Antibody variants against acylphosphatase

The antibody Fv described here covered a patch of a eukaryotic acylphosphatase where a loop runs into a helix, with a second loop alongside. That surface offered exposed backbone, a tryptophan, two histidines and charges of both signs.

Target sequence: MSLRAVEYEVHGIVQGVWFRAHTQDKARQLGVVGWVMNTSQGTVKGEVQGRDAAVEEMKDWLATKGSPHSVIERCEFRNERELEALEYSSFSTKRR

Starting Fv: VH: QVQLVQSGAEVKKPGASVKVSCKAFGYTFTKYFIHWVRQAPGQGLEWVGWIYPNSGKTSYAQKFQGRVTMTRDTSISTAYMELSRLRSDDTAVYYCARWDDEYGDTDKDYWGQGTMVTVSS VL: DIQMTQSPSSVSASVGDRVTIACQASQSISDFGNWYQQRPGKAPQLLIYKASNLQSGVPSRFSGSGSGTDFTLTINSLQPEDFATYYCQQLYGRSMTFGGGTKLEIK

Predicted starting complex, target first:
């Protein structure tokens, strides 16, 4: 019913394991929008927007699953907020 | 330019071990995964596993779990694959490779020239 | 492990022909499939990544398609240098399995 947004950052072995591609695929499956990118610190960060249930599933996946070869040590979520409308039209991969 | 240079051919008896080396040139060795793939004579490609040189972390195909050990020496930009308890069906060319694991963020994948390992009595 | 079943195992074709090679995964791999070309005596080279994207430097006569379990490599207007063995690969599972290969031979 309501729309939500959350920013995230994933720590661990998360670069070089196709994490961004798998994140985009998962987002597509859940019908969420936003973006994902690699950082210079070796983490993966982004934003997820969508319906409450879809965002919660995406958060769980980011924190506990990730790509098959990733090792997630921790996942931080920030700036969680309600939205009146989605701010992105798709889920994109960003270059650093 | 980026290049992976492997150690020379090996002939081993069943039950022995082999350690193949892969020296990297032309890039920052610690920033890219090294994959190992083998190919038996006249057969297809078989993924063995990867090592991430920065941390030394590895992942092995289930078939090789318990028999393969991948290591590296970052001071000489060299990755190693050791396969133990060799048997005749381990006879193959073993390749190391640096793959484009960022889907278009790098130029292309790079492969070593291959190392023939022959296991015979 | 996710099995990749590749067909046909060999194809005999002429320069200028159009060839299609198929690969089927034992379970869905979304679009996490690659195609490699291997010339005799050489290491494999990546052609197609993520089902349909051409690797840099690969001629446009190569194309890939598919998602889920069924993937196709198409070579339009074969050239002499295209006679090689082709492998599909999946990157979805923990093991990065390859198909059995398709040898493309000159007719």
């Amino acid at each position: 019913m309501s729309l939500r947004a959350v920013e995230y950052e994933v720590h661990g072995i998360v670069q070089g394991v196709w994490f961004r591609a798998h994140t985009q695929d998962k987002a597509r499956q859940l019908g969420v929008v936003g973006w994902v990118m690699n950082t210079s610190q070796g983490t993966v960060k982004g934003e997820v927007q969508g319906r409450d249930a879809a965002v919660e599933e995406m958060k769980d996946w980011l924190a506990t699953k990730g790509s098959p070869h990733s090792v997630i040590e921790r996942c931080e979520f920030r700036n969680e907020r309600e939205l009146e409308a989605l701010e992105y039209s798709s889920f994109s991969t960003k270059r650093r | 330019q980026v290049q992976l240079v492997q150690s020379g051919a090996e002939v081993k008896k069943p039950g022995a071990s082999v350690k193949v080396s892969c020296k990297a040139f032309g890039y920052t060795f610690t920033k890219y995964f090294i994959h190992w793939v083998r190919q038996a004579p006249g057969q297809g490609l078989e993924w063995v596993g990867w090592i991430y040189p920065n941390s030394g972390k590895t992942s092995y195909a289930q078939k090789f779990q318990g028999r393969v050990t991948m290591t590296r020496d970052t001071s000489i930009s060299t990755a190693y694959m050791e396969l133990s308890r060799l048997r005749s069906d381990d006879t193959a060319v073993y390749y190391c490779a640096r793959w484009d694991d960022e889907y278009g963020d790098t130029d292309k994948d790079y492969w070593g020239q291959g190392t023939m390992v022959t296991v015979s009595s | 492990d996710i099995q990749m079943t590749q067909s046909p195992s060999s194809v005999s074709a002429s320069v200028g022909d159009r060839v299609t090679i198929a690969c089927q995964a034992s379970q869905s791999i979304s679009d996490f499939g690659n195609w490699y070309q291997q010339r005799p005596g050489k290491a494999p080279q990546l052609l197609i990544y993520k089902a349909s994207n051409l690797q840099s430097g690969v001629p446009s006569r190569f194309s890939g398609s598919g998602s889920g379990t069924d993937f196709t490599l198409t070579i339009n207007s074969l050239q002499p240098e295209d006679f090689a063995t082709y492998y599909c690969q999946q990157l979805y599972g923990r093991s990065m399995t390859f198909g059995g290969g398709t040898k493309l031979e000159i007719k």

Binder residues carry H: for the heavy chain or L: for the light chain, and target residues have no prefix. Numbering is sequential along each chain. Each round changed the best design so far, called the template, and was compared with it. All structures and binding effects here were computed, and only experiments could confirm them.

Round 1. Changing L: phenylalanine 32 to asparagine in CDR-L1 was predicted to be tolerated. The ring had rested against Ala21, His22 and Asp25 on the target helix, whereas the smaller amide only grazed Trp18, Ala21 and Asp25. New hydrogen bonds from H:Asp101 to the target backbone may have compensated, though CDR-H3 also lost contacts. The template was kept.

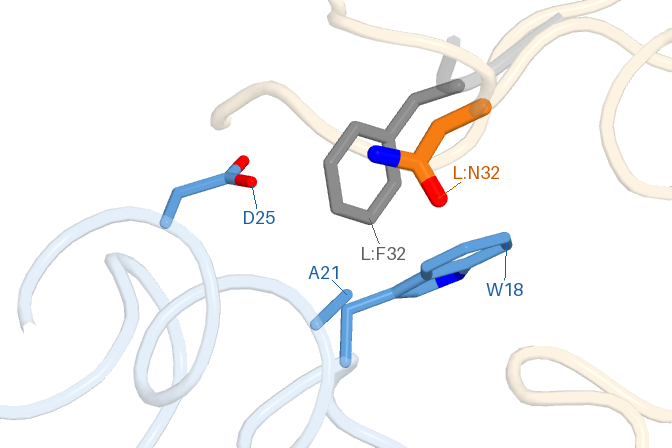
L: phenylalanine 32 to asparagine, with the old binder overlaid on the new pose, the old side chain gray, the new one orange, and target Trp18, Ala21 and Asp25 blue. Only one of the repeated predictions is pictured each time, with dashes for its possible hydrogen bonds; the text counts only contacts that most of the models share.

Round 2. With H: glutamate 102 to histidine and H: aspartate 105 to lysine, both in CDR-H3, the modelled interface deteriorated. Both acids had formed salt bridges with Arg20, and H:Asp105 also paired with Arg95. The variant could not be placed reliably, but removing two negative charges and adding a positive one near arginines plausibly hurt. Neither change was kept.

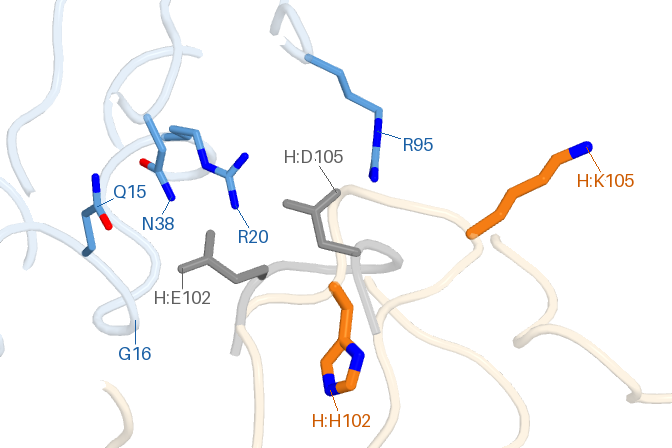
H: glutamate 102 to histidine and H: aspartate 105 to lysine, with Gly16, Arg20 and Arg95.

Round 3. Pairing H: glutamate 102 to glutamine with L: phenylalanine 32 to asparagine left the modelled interface about level, and the template stood. Glutamine still lay against Arg20 but made no salt bridge, while L:Asn32 only brushed Ala21. The charge on H:Glu102 therefore seemed dispensable here, perhaps because H:Asp105 remained to balance the arginines.

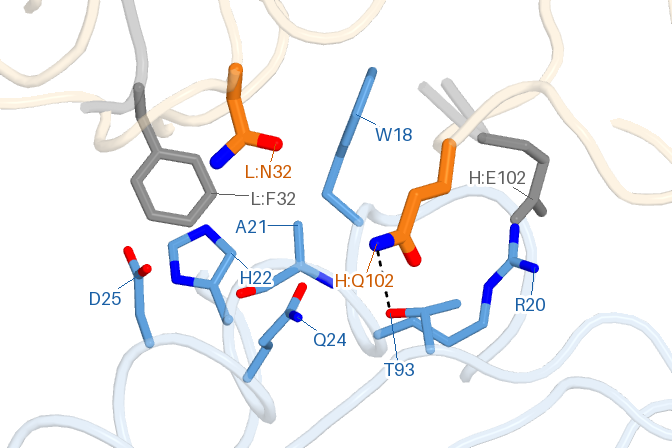
H: glutamate 102 to glutamine and L: phenylalanine 32 to asparagine, with Arg20, Ala21, His22 and Asp25.

Round 4. In CDR-L3, L: glycine 93 to serine was predicted to be advantageous and entered the template. Both residues made only glancing contact with Pro68 and His69, but neighbouring L:Arg94 now packed against His69. Serine allows fewer backbone conformations than glycine, so it may have steadied the loop.

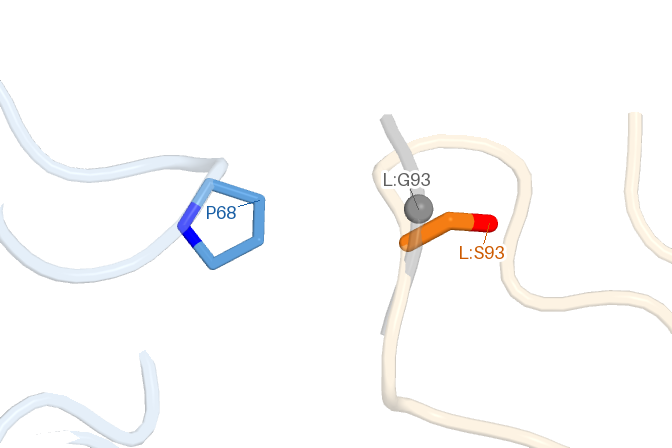
L: glycine 93 to serine, beside Pro68.

Round 5. The change of H: aspartate 100 to tyrosine in CDR-H3 was predicted to be damaging and was dropped. The aspartate had hydrogen-bonded to Trp18 through its own backbone. Tyrosine could in principle do the same, and with no dependable pose for the variant, the cause remained unclear.

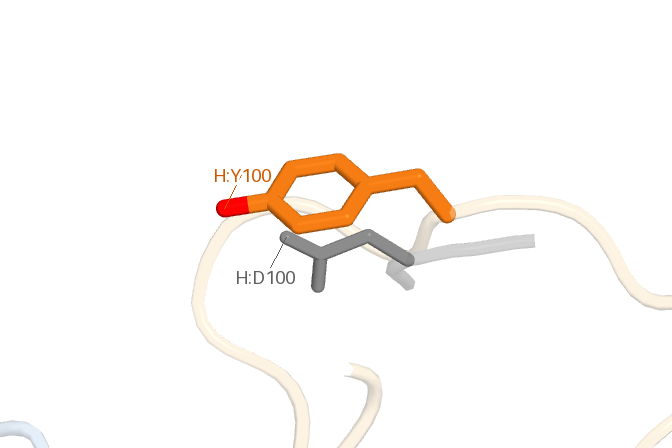
H: aspartate 100 to tyrosine, with no target residue near enough to draw.

Round 6. Taking H: tryptophan 50 to asparagine in CDR-H2 was predicted to be tolerated, without displacing the template. Asparagine preserved the hydrogen bond to His69 but lost the ring's packing. H:Phe33 gained contact with His69, possibly offsetting that and other nearby losses.

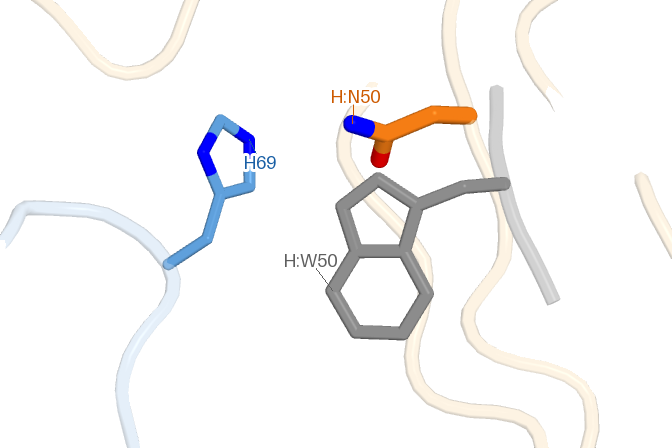
H: tryptophan 50 to asparagine, beside His69.

Round 7. When H: aspartate 101 to serine was combined with L: serine 30 to asparagine, the modelled interface improved, and both were carried forward. In CDR-H3, H:Ser101 kept the packing against Gly16 and Trp18 and hydrogen-bonded to the backbone of each. In CDR-L1, L:Asn30 retained a hydrogen bond to Asp25 and added packing there. This round alone could not divide the credit.

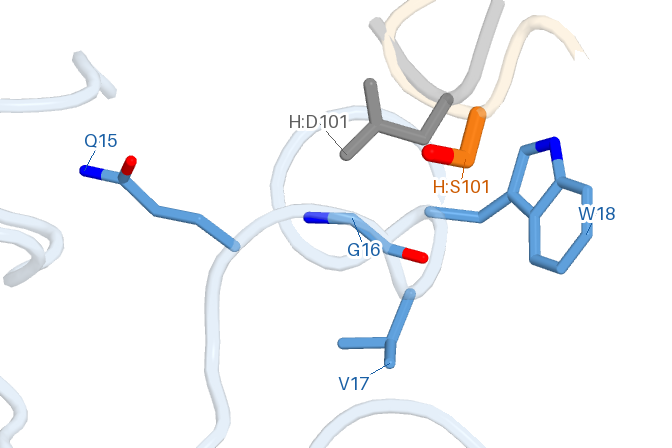
H: aspartate 101 to serine, with Gly16, Val17 and Trp18.

Round 8. Returning H: serine 101 to aspartate on its own made the modelled interface deteriorate, so serine stayed. Aspartate still touched Gly16 but lost both hydrogen bonds and the contact with Trp18. In this template, a small neutral hydroxyl apparently suited the target's exposed backbone better than a carboxylate.

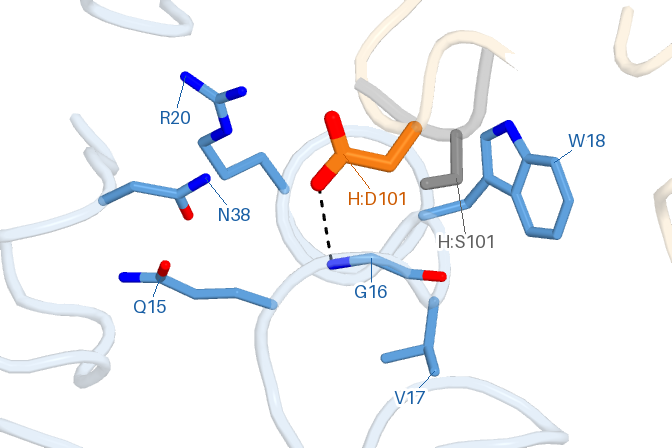
H: serine 101 to aspartate, with Gly16, Trp18 and Arg20.

Round 9. Together, H: aspartate 100 to valine and H: glutamate 102 to asparagine were predicted to be severely damaging and were discarded. The glutamate had tied together the Gly16 backbone, Arg20 and Asn38, and the H:Asp100 backbone had bonded to Trp18. A shorter, neutral asparagine might not span that network, but no reliable pose emerged and either change could have been responsible.

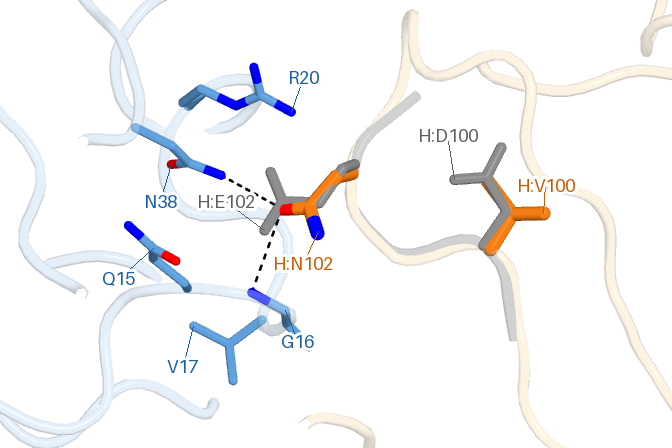
H: aspartate 100 to valine and H: glutamate 102 to asparagine, with Gly16, Arg20 and Asn38.

Round 10. H: phenylalanine 33 to leucine in CDR-H1 and H: serine 55 to phenylalanine in CDR-H2 improved the modelled interface and joined the template. H:Phe33 had covered Ile13, Gly16 and Val17, whereas leucine packed only against Val17. H:Ser55 had skimmed Ile13, and its replacement found no consistent partner. These contacts did not explain the gain.

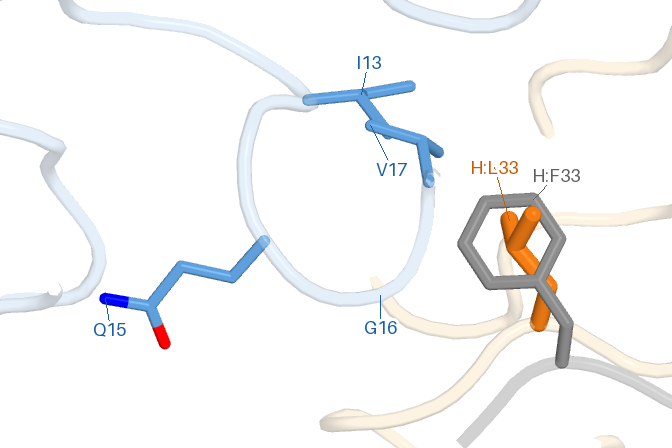
H: phenylalanine 33 to leucine, with Ile13, Gly16 and Val17.

Round 11. After H: aspartate 100 to isoleucine, the modelled interface deteriorated sharply, and the template was unchanged. Isoleucine kept the backbone hydrogen bond to Trp18 and packed against it, as did L:Tyr49. However, Trp18 lost H:His35 and H:Trp99, and the H:Glu102 backbone lost its bond to Arg20. The new hydrophobic contacts may have come at the price of a better seat for the tryptophan.

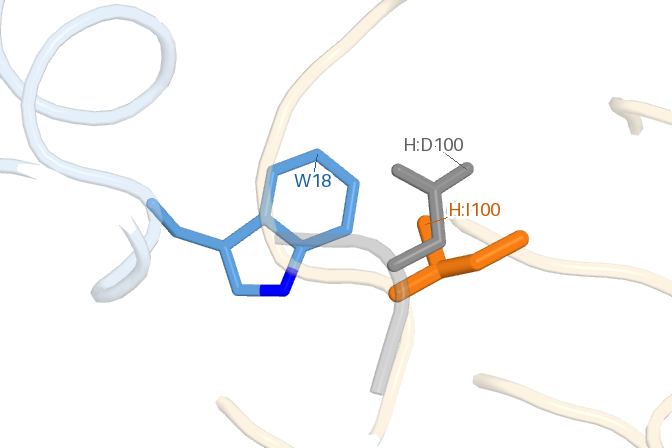
H: aspartate 100 to isoleucine, beside Trp18.

Round 12. The combination of H: glutamate 102 to proline and L: tyrosine 92 to arginine was predicted to be strongly damaging and was set aside. Proline, which lacks both a carboxylate and a backbone NH, traded the glutamate's polar network for contact with Trp18. In CDR-L3, the arginine remained peripheral near His22 and Pro68, like the tyrosine before it. The pose shifted and H:Ser101 lost its bond to Gly16, consistent with a disturbed CDR-H3, though neither change was tested alone.

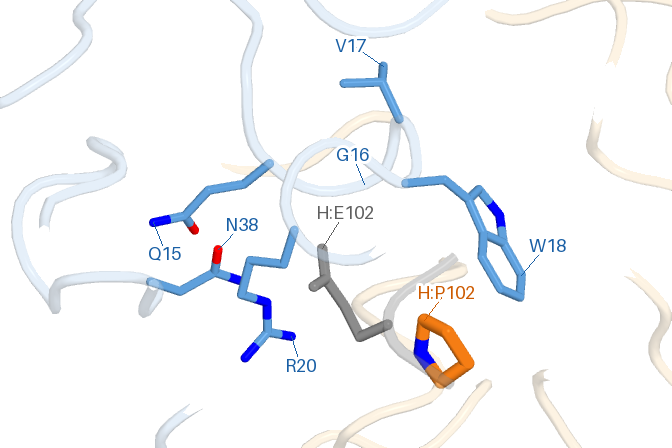
H: glutamate 102 to proline, with Gly16, Trp18, Arg20 and Asn38.

Round 13. Together, H: aspartate 100 to isoleucine and H: serine 101 to aspartate were predicted to be advantageous, and both were adopted. H:Ile100 made no lasting target contact, while H:Asp101 exchanged serine's hydrogen bonds for a salt bridge with Arg20. Elsewhere, H:Trp50 reached Ile13 and H:Ser59 bonded to His69. Each change had been unfavorable alone, in rounds 11 and 8, which suggested that the positions were coupled. The pair preserved the loop's net charge while moving an acid to where it could meet the arginine.

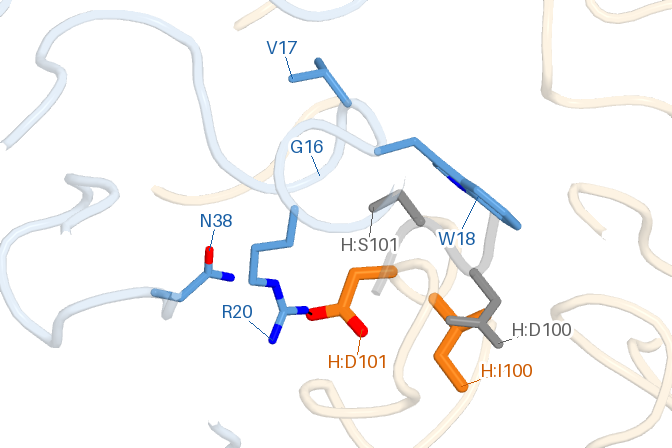
H: aspartate 100 to isoleucine and H: serine 101 to aspartate, with Gly16, Trp18 and Arg20.

Round 14. With H: aspartate 101 to serine and the framework change L: tyrosine 49 to leucine, the modelled interface deteriorated greatly, and neither was retained. Serine recovered its bonds to Gly16 and Trp18, and leucine touched Trp18 where tyrosine had made no stable contact. The H:Asp101 salt bridge was gone, along with the contacts just gained by H:Trp50 and H:Ser59. As in round 11, H:Ile100 beside H:Ser101 fared poorly, though the leucine may have contributed.

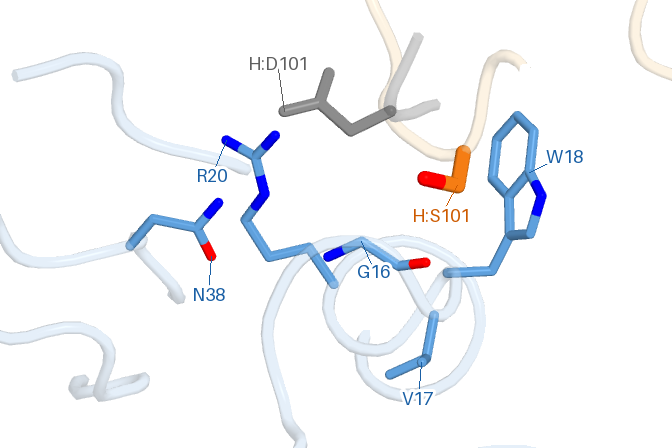
H: aspartate 101 to serine, with Gly16, Trp18 and Arg20.

Round 15. H: lysine 57 to valine in CDR-H2, made alongside H: aspartate 105 to proline, was predicted to be highly damaging. Valine held on to Ile13 but no longer reached Val71, and proline gave up the salt bridges to Arg20 and Arg95. Either loss, or proline's constraint on the backbone, could have mattered. The template stood.

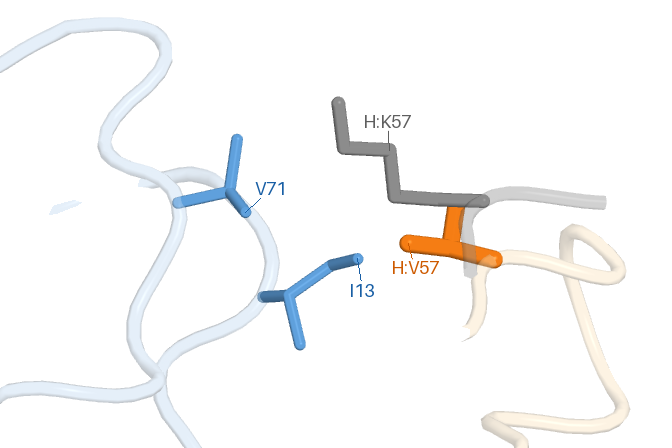
H: lysine 57 to valine, with Ile13 and Val71.

Round 16. The single change of H: aspartate 105 to glutamine caused a large deterioration in the modelled interface and was rejected. Two salt bridges gave way to a faint contact with Arg20, and H:Glu102 lost its own bridge to that arginine. Polarity alone did not appear to replace the negative charge at this position.

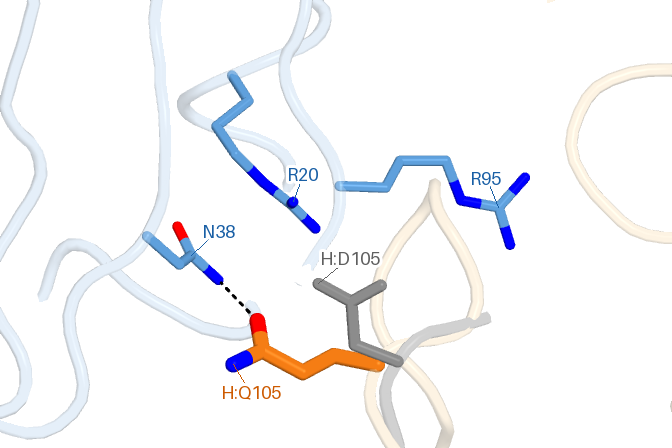
H: aspartate 105 to glutamine, with Arg20, Asn38 and Arg95.

Round 17. Combining H: leucine 33 to phenylalanine with L: serine 93 to tyrosine was predicted to be very damaging, so the template remained. Phenylalanine packed against Ile13, Gly16 and Val17, which leucine had only brushed in this template. Tyrosine lost serine's light contact with Pro68 and His69. Its bulk may have strained CDR-L3, but the contacts did not account for so large a drop.

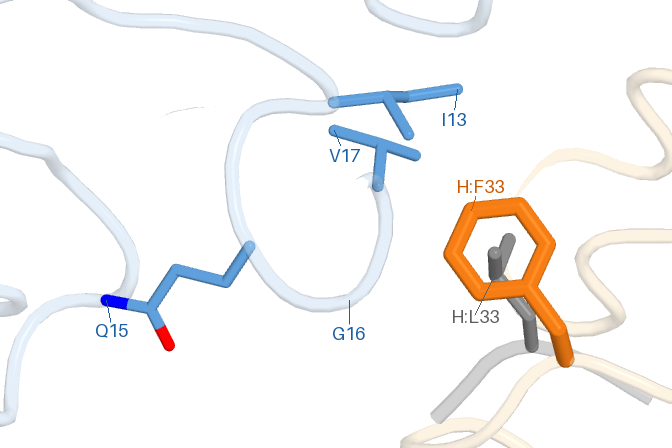
H: leucine 33 to phenylalanine, with Ile13, Gly16 and Val17.

Round 18. Following H: tryptophan 50 to tyrosine and, in CDR-L2, L: lysine 50 to phenylalanine, the modelled interface deteriorated steeply, and both were dropped. Tyrosine maintained the His69 contacts but lost Ile13, while H:Trp47 and H:Ser59 let go of His69. Phenylalanine touched Ala21 as well as the lysine's partner, Trp18. Weaker support around His69 was a possible cause, although round 6 had tolerated similar losses, so the light-chain change was equally suspect.

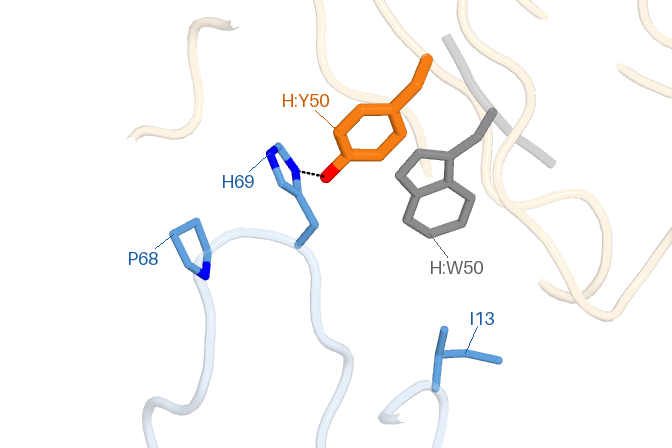
H: tryptophan 50 to tyrosine, with Ile13, Pro68 and His69.

The best design of the series came from round 13, and its confidently modelled interface ranked far above the starting one. It differed from the start at H:Leu33, H:Phe55, H:Ile100, L:Asn30 and L:Ser93.

Final Fv: VH: QVQLVQSGAEVKKPGASVKVSCKAFGYTFTKYLIHWVRQAPGQGLEWVGWIYPNFGKTSYAQKFQGRVTMTRDTSISTAYMELSRLRSDDTAVYYCARWIDEYGDTDKDYWGQGTMVTVSS VL: DIQMTQSPSSVSASVGDRVTIACQASQSINDFGNWYQQRPGKAPQLLIYKASNLQSGVPSRFSGSGSGTDFTLTINSLQPEDFATYYCQQLYSRSMTFGGGTKLEIK

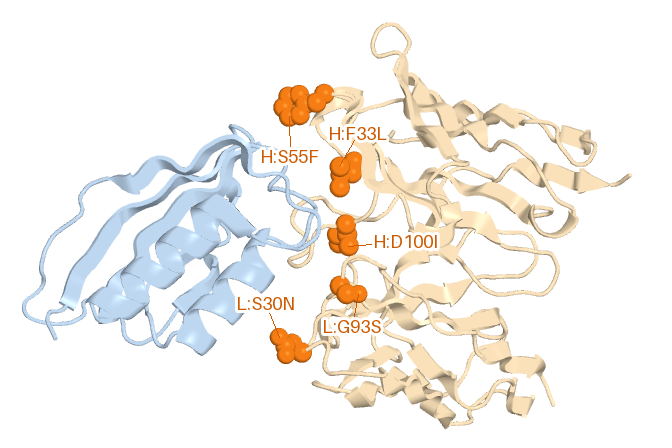
The whole final complex, with the target pale blue, the binder pale orange and the side chains that differ from the start as orange spheres.

For this target, the predictions favored an acidic CDR-H3 facing Arg20 and Arg95. H:Asp105 had the clearest support, joined at Arg20 by H:Asp101 and H:Glu102, while H:Tyr103 lay against both arginines. The preferred residue at H:101 depended on its neighbour: serine beside H:Asp100, but aspartate beside H:Ile100.

Around those charges, the favored model placed L:Phe32, L:Leu91 and L:Lys50 against Trp18, and the neutral amide of L:Asn30 at Asp25. It surrounded His69 with packing and hydrogen bonds from H:Trp47, H:Trp50, H:Ser59, L:Arg94 and L:Met96, and covered Ile13 with CDR-H2 aromatics and H:Lys57. Many of these were never varied alone, and the rings at L:32 and H:50 were replaceable in early templates. The predictions also preferred serine to glycine at L:93, and favored H:Leu33 with H:Phe55 as a pair.

They argued against neutralizing H:Asp105, or putting a hydrophobic residue at H:100 without an acid at H:101. On the weaker evidence of paired changes, they also disfavored proline or positive charge in the part of CDR-H3 that faced the arginines.